Scientist: The target is a helix-turn-helix protein from Gammaproteobacteria: MSQYYLSEVASQMLKTLGQNMEAAIQSRESKSAFADRIGVSRETIRKMCQGKPGLDWGIWVASLDALGLLNHLSEVAAPEKDALGQSIRLGRTVRQVIDLDSDF

The starting minibinder is: HEKLSNLTEEEKEEMREAMLERLEEMREKIENDPGISQGKLAAYLLTLIMMSVIAEMSGVETEEIDKEMMEILKVIQEKMNN

This is the structural model for those sequences.
Amino acid sequence: MSQYYLSEVASQMLKTLGQNMEAAIQSRESKSAFADRIGVSRETIRKMCQGKPGLDWGIWVASLDALGLLNHLSEVAAPEKDALGQSIRLGRTVRQVIDLDSDF
Amino acid sequence: HEKLSNLTEEEKEEMREAMLERLEEMREKIENDPGISQGKLAAYLLTLIMMSVIAEMSGVETEEIDKEMMEILKVIQEKMNN
Repeated sequence: MSQYYLSEVASQMLKTLGQNMEAAIQSRESKSAFADRIGVSRETIRKMCQGKPGLDWGIWVASLDALGLLNHLSEVAAPEKDALGQSIRLGRTVRQVIDLDSDF
Repeated sequence: HEKLSNLTEEEKEEMREAMLERLEEMREKIENDPGISQGKLAAYLLTLIMMSVIAEMSGVETEEIDKEMMEILKVIQEKMNN
């Protein structure tokens, strides 16, 4: 039995995020050029823009960094004491849930 | 740092309350920022997704968390499309 963590609401948010990232990228450069800058395949960027689950957390962080937006993540992600702050420090656990359990 | 899924019932309730409190703070910040940038909206979306994953992994009750996240998503989508 497959066990996936991504709820319906999280899936909708991910699709919305993918649309936002696609618009931000294409206002400045091609997806291919963007993929080259952050060191991933064009297919990986396509999946990100489609809001596909299973992408490594590092890809999302690298994408925000390449767009000059990483400081917003640290400001929004909250101080060290909340659950999200602990999750960022434990990024391996979140990456494992998103990456290992999202499969076709 | 390895077992979010093994929380006591008391720890789950504390985490749930902390998440709801954080979600209310995020909602207010987004609603009260009329010029919020696309980059900041993207950062909020990623944060919400991570909070949803953490809530599922931790085994907390997510019904009210999901309702609040849907309300925040609607606000974000309005800001993105206006």

Colleague: All the structures and binding effects here are computed rather than measured, so they may be mistaken.

Scientist: The first round makes K3E and T47V in the binder. Lys3 sits in a loop with no steady target contact, while Thr47, in helix 2, rests against target Val76 and Leu84. How would these changes affect the interaction?

Colleague: They are predicted to strengthen it, and both enter the working design. Glu3 makes no steady contact, and Val47 keeps only Val76. Swapping a hydroxyl for a methyl may suit that nonpolar neighbor, though neither change is tested alone.

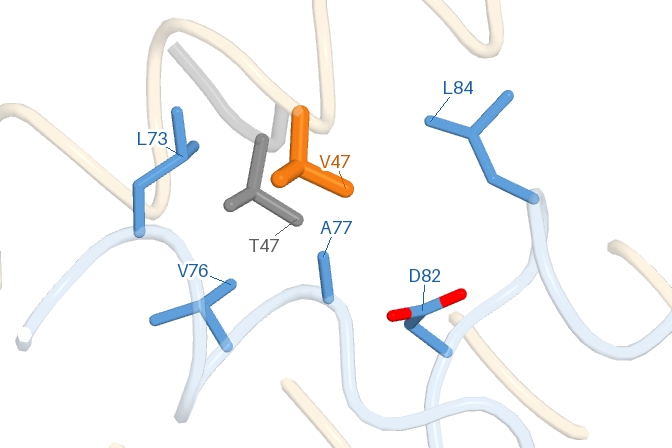
T47V near target Val76 and Leu84, with the old side chain gray, the new one orange and target residues blue. Only one of the repeated predictions is pictured each time, with dashes for its possible hydrogen bonds; the description keeps to bonds found in a majority of the models.

Scientist: In helix 2, Tyr44 touches target Val76, and Ile49 touches target Met13, Leu14 and Leu17. Would Y44I with I49G mature affinity?

Colleague: No, predicted affinity erodes severely, and no reliable bound arrangement emerges. Glycine removes a side chain from a hydrophobic patch and tends to destabilize helices, but losing the tyrosine ring could matter too.

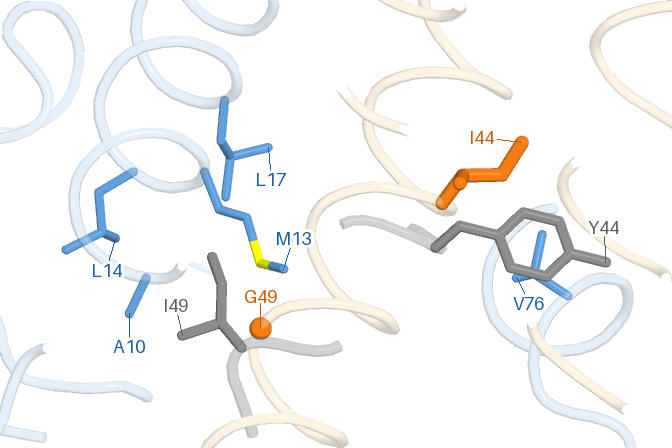
I49G and Y44I with target Met13, Leu14, Leu17 and Val76.

Scientist: Arg22, in helix 1, hydrogen-bonds to the backbone of target Val76. Leu73, in helix 3, lies against target Gln12, Met13 and Thr16. Do R22T and L73K bring stronger binding?

Colleague: No, predicted binding weakens greatly, leaving the binder's placement uncertain. Threonine is probably too short for arginine's bond, and lysine may put a charge against the target's methionine.

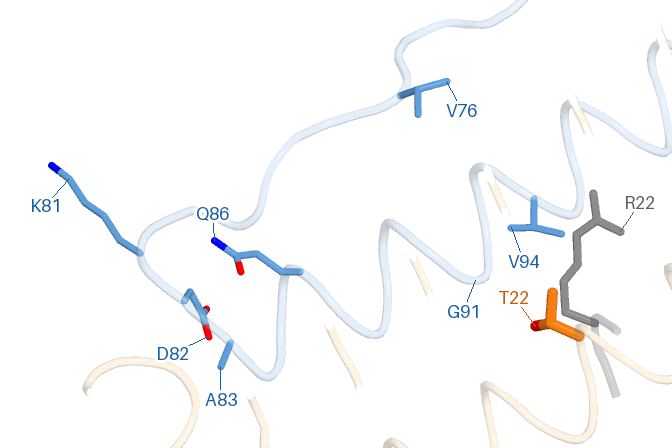
R22T with target Val76, Lys81 and Asp82.

Scientist: Consider A43V, in helix 2, where alanine touches target His72 and Leu73. Does it raise, lower or preserve binding?

Colleague: It raises predicted binding substantially and is kept. Val43 holds both contacts and adds target Leu64 and Val76, apparently filling a hydrophobic hollow that alanine leaves partly empty. Elsewhere, binder Arg22 gains a backbone bond to target Ala77, while binder Leu46 loses target Leu73.

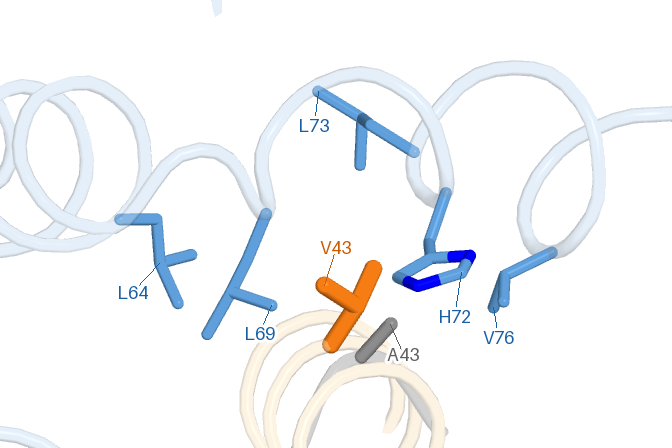
A43V among target Leu64, His72, Leu73 and Val76.

Scientist: Next come E24A, K29E, Q38P and L73N. In helix 1, Glu24 has no steady contact and Lys29 forms a salt bridge with target Glu80. Gln38, in helix 2, bonds through its backbone to target Asn20, and Leu73 still meets target Gln12, Met13 and Thr16. Do these cost us any binding?

Colleague: No, the model shows a gain, so all four carry forward. Ala24 and Glu29 have no steady contacts. Pro38 nestles against target Asn20, Ala23 and Ala24, and Asn73 hydrogen-bonds to target Thr16 while still touching Met13. The binder shifts, bringing its Leu41, Ile49 and Met80 against the target's Asn20, Leu17 and Gln19, respectively. The new fit seems to outweigh lost salt bridges from binder positions 29 and 40 and some lost Arg22 bonds, but no single change can claim the credit.

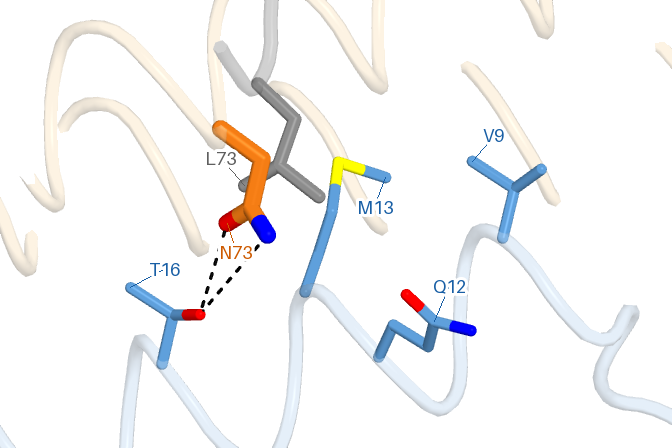
L73N beside target Gln12, Met13 and Thr16.

Scientist: Binder Leu4 is in a loop without steady contact. Met15 in helix 1 grazes target Ser87, Gly39 in helix 2 grazes target Ala24 and Leu69, and Gln77 in helix 3 hydrogen-bonds to target Thr16. What would L4Y, M15N, G39M and Q77L do to the interaction?

Colleague: They would weaken it sharply in the prediction, which finds no dependable complex. Leucine cannot make glutamine's side-chain bond, and methionine may crowd the space at 39, but the causes cannot be separated.

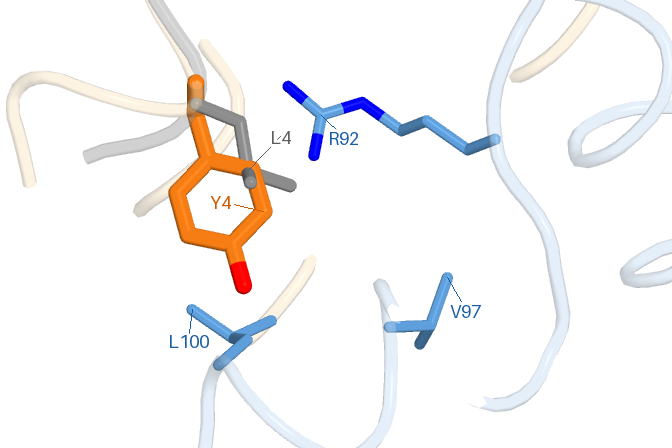
L4Y, with the variant overlaid on the earlier design's pose, near target Arg92, Val97 and Leu100.

Scientist: Would R22V alone count as affinity-maturing, given arginine's bond to the backbone of target Val76?

Colleague: No, computed affinity falls steeply, so arginine stays. Val22 only brushes target Lys81, Asp82 and Ala83. Here the loss belongs to one position, and suggests that arginine's reach and polar tip both matter.

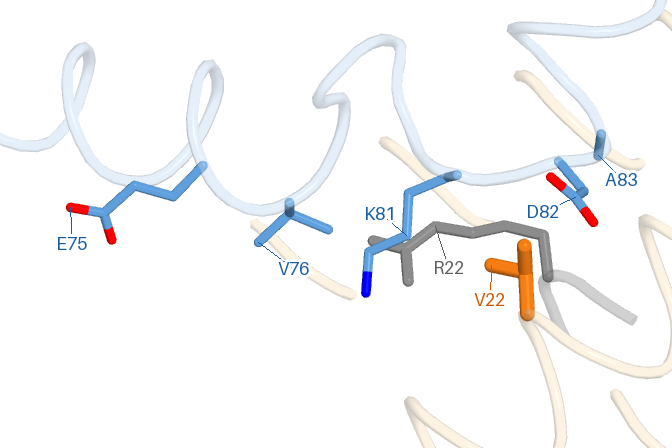
R22V near target Val76, Lys81, Asp82 and Ala83.

Scientist: Binder Tyr44 now contacts target His72 and Val76, and Val47 contacts that same valine. Do Y44L and V47P give tighter binding than the working design?

Colleague: No, binding is expected to be far weaker. Pro47 still meets target Val76, but Leu44 hardly reaches it and binder Val43 loses it. New helix 3 contacts with target Thr16 and Gln19 don't compensate. Proline probably distorts helix 2, while leucine covers less surface than tyrosine.

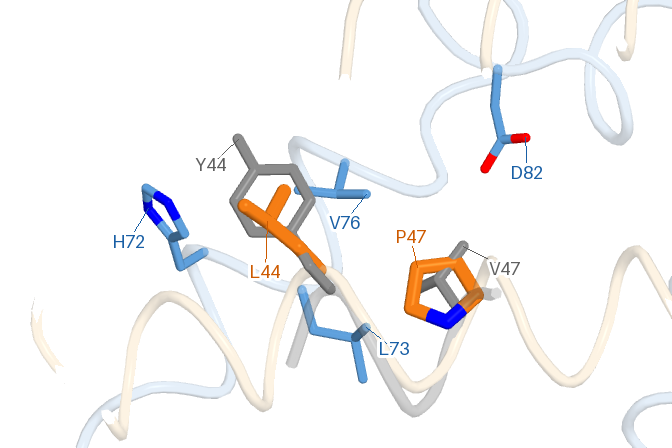
V47P and Y44L with target His72 and Val76.

Scientist: Take L7A and M26R. Leu7, in a loop, skims target Arg92, and Met26, in helix 1, skims target Val76. Does binding rise, fall or hold?

Colleague: It falls in the model, and the pair is dropped. Ala7 has no steady contact, and Arg26 still just skims Val76. The binder shifts and its Met69 leaves target Val9. The old residues' faint contacts explain little, so they may instead support the binder's fold.

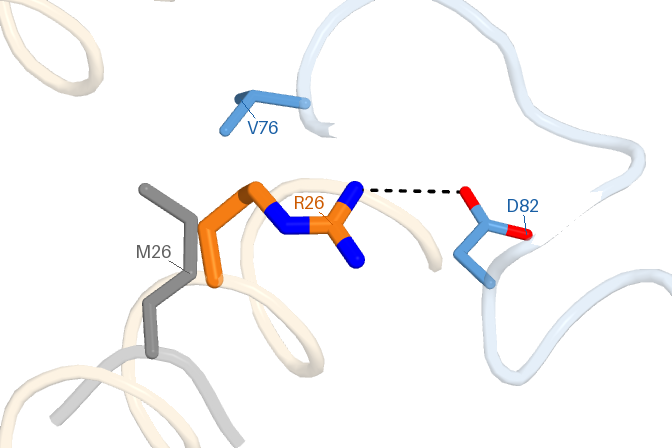
M26R near target Val76 and Asp82.

Scientist: Met80, in helix 3, lies against target Gln19 and Asn20. Does M80R cost anything?

Colleague: No, predicted binding holds about level, and the working design keeps methionine. Arg80 only grazes those residues, suggesting that this contact contributes little.

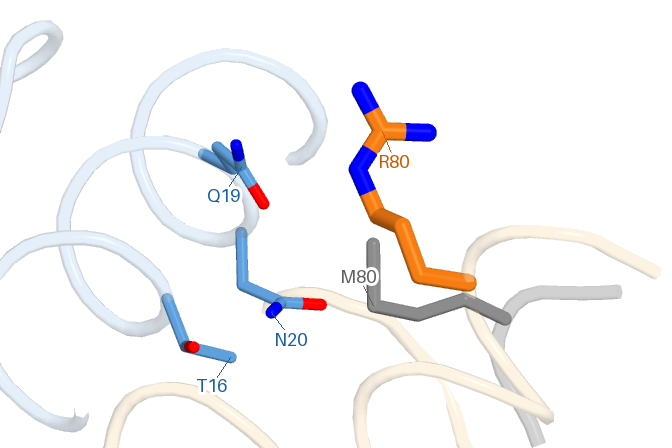
M80R beside target Thr16, Gln19 and Asn20.

Scientist: Now E3I, E11T, Y44L and E56H. Glu3 in the loop and Glu11 in helix 1 have no steady contacts. In helix 2, Tyr44 meets target His72 and Val76, and Glu56 brushes target Ser7. How would the interaction change?

Colleague: It is predicted to weaken greatly. Ile3 and Thr11 make no steady contact and His56 settles against Ser7, but Leu44 keeps only Val76. The binder also loses Arg22's bond and the contacts of Pro38 and Leu41 with target Asn20. Y44L recurs from an earlier large loss, making it a suspect, though it is never isolated.

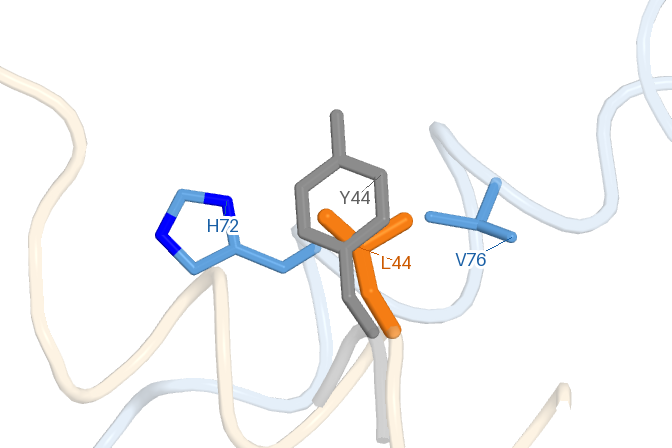
Y44L with target His72 and Val76.

Scientist: His1, in the opening loop, has no steady contact, and Lys40, in helix 2, leans on target His72. Would H1S with K40N mature affinity?

Colleague: Yes, computed affinity improves, and both join the working design. Ser1 makes no steady contact, while Asn40 stays against His72 and adds a hydrogen bond to it. The short amide plausibly suits the histidine ring, although serine's share is untested.

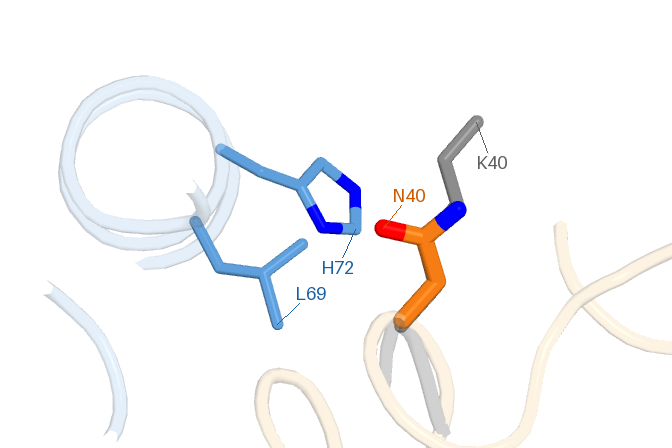
K40N beside target Leu69 and His72.

Scientist: Do G39F and Y44I produce stronger binding? Gly39 sits lightly against target Ala24 and Leu69, and Tyr44 still covers target His72 and Val76.

Colleague: No, modelled binding drops heavily. Phe39 presses against both of glycine's neighbors, but Ile44 has no steady contact. The binder shifts, losing Arg22's bond, and its Pro38 trades packing against target Asn20 and Ala23 for a backbone bond to Asn20. Bulk at 39 may wedge the helices apart, or the missing tyrosine may be responsible.

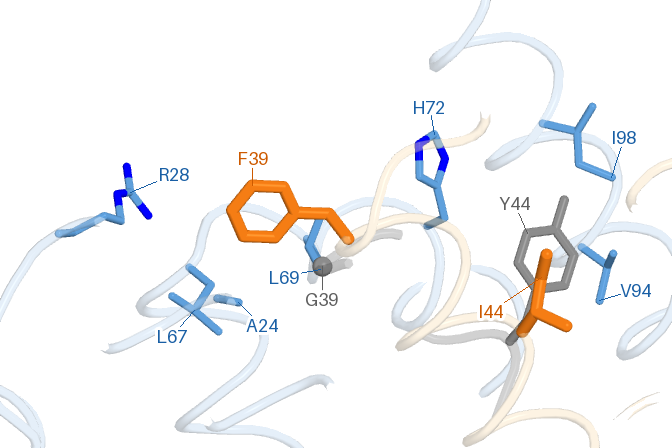
G39F and Y44I with target Ala24, Leu69 and His72.

Scientist: Consider R22L and N40E, where arginine bonds to target Val76's backbone and asparagine to target His72. Is binding raised, lowered or preserved?

Colleague: Lowered, according to the prediction. Leu22 lies against target Lys81 and Leu84, and Glu40 still touches His72, but both hydrogen bonds vanish. Binder Val43, Tyr44 and Leu46 each lose a contact too. The added nonpolar packing apparently cannot make up for that.

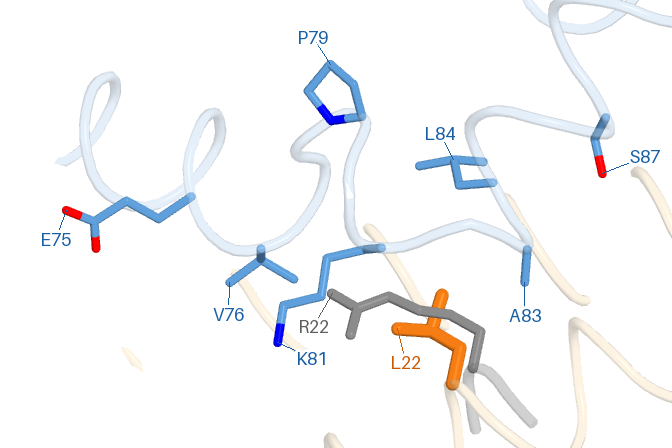
R22L near target Val76, Lys81 and Leu84.

Scientist: In helix 2, Ala42 touches target Met21, and Tyr44 touches target His72 and Val76. Is there a price for A42P and Y44H?

Colleague: Yes, a large predicted loss. Pro42 adds target Asn20 and Leu69, but His44 retains only Val76. Despite other new contacts, binder Asn40 loses its hydrogen bond and Pro38 loses target Asn20 and Ala23. Proline may strain this part of the helix, and histidine is smaller and more polar than tyrosine.

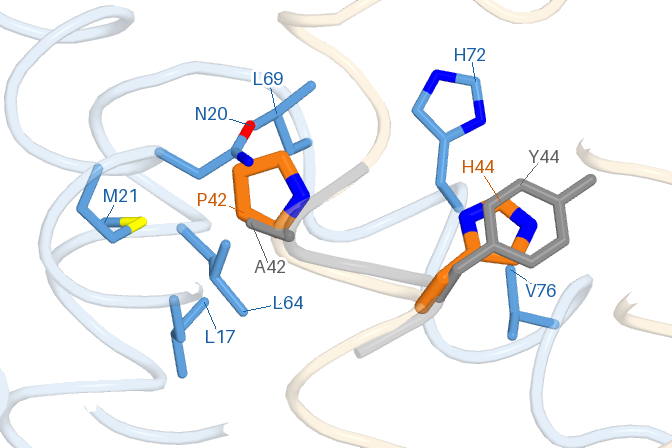
A42P and Y44H with target Asn20, Met21, Leu69, His72 and Val76.

Scientist: Val53, in helix 2, grazes target Tyr4 and Leu6, and Met80 contacts target Gln19 and Asn20. How would V53I with M80R alter the interaction?

Colleague: It would be much weaker in the model, with no trustworthy placement. M80R alone was roughly neutral in an earlier working design, so suspicion falls on Ile53 or the combination. The extra carbon might not fit, but the contacts don't establish that.

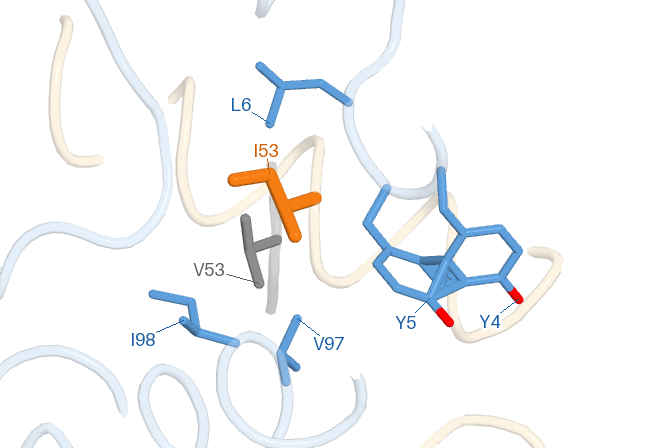
V53I near target Tyr4, Tyr5 and Leu6.

Scientist: Would R22Y and N40K mature affinity? They replace the residues bonding to target Val76's backbone and to target His72.

Colleague: No, predicted affinity declines sharply. Tyr22 keeps the backbone bond and touches target Ala83 and Leu84, while Lys40 meets His72 without bonding. Binder Leu41, Tyr44 and Val47 each lose a contact. Preserving the bond at 22 is evidently not enough, and the ring may disturb the surrounding fit.

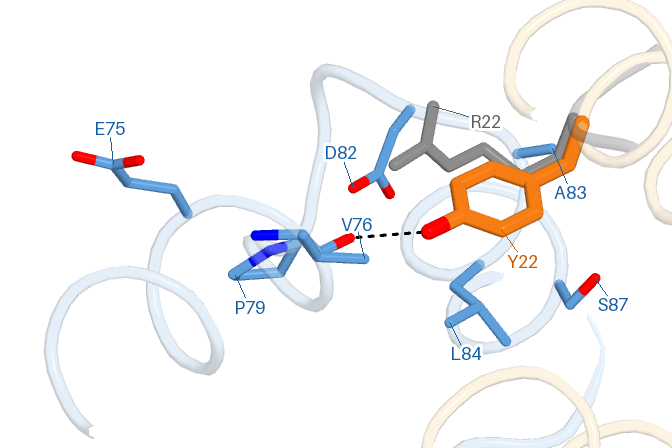
R22Y near target Val76, Ala83 and Leu84.

Scientist: Which design comes out best overall?

Colleague: The one carrying H1S, K3E, E24A, K29E, Q38P, K40N, A43V, T47V and L73N. It has a confidently modelled interface and is predicted to bind far better than the start: SEELSNLTEEEKEEMREAMLERLAEMREEIENDPGISPGNLAVYLLVLIMMSVIAEMSGVETEEIDKEMMEINKVIQEKMNN

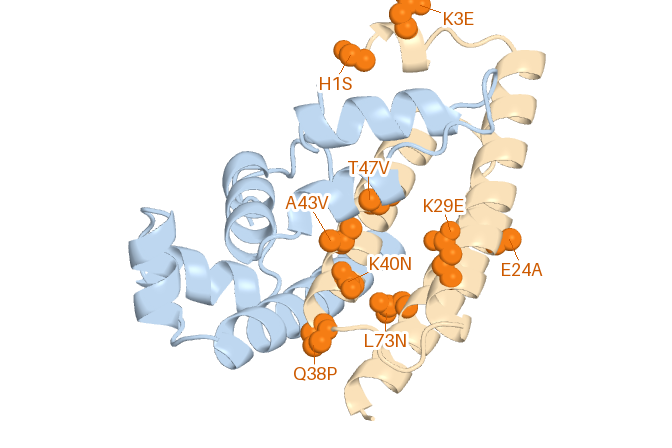
The final complex, with the target pale blue, the binder pale orange and side chains differing from the start as orange spheres.

Scientist: So what does this target want from a binder?

Colleague: The predictions favor a largely hydrophobic helix 2. Binder Val43 fills the hollow around target Leu64, Leu69, His72, Leu73 and Val76, the clearest single gain. Tyr44 and Val47 also cover target Val76, while Leu45, Leu46, Leu48 and Ile49 cover the patch around target Met13 and Leu17. Helix 3 adds Met69 and Met70 against target Val9.

Around that core, they favor well-placed hydrogen bonds: binder Arg22 to the backbone of target Val76, Asn40 to target His72, Ser52 to target Ser7, and Asn73 and Gln77 to target Thr16. Proline suits position 38, near the start of helix 2, and position 80 seems tolerant.

They disfavor replacing Arg22. With less certainty, because these changes come in groups, they also disfavor replacing Tyr44, adding bulk at 39 or 53, putting glycine at 49 or lysine at 73, and placing proline deeper in helix 2.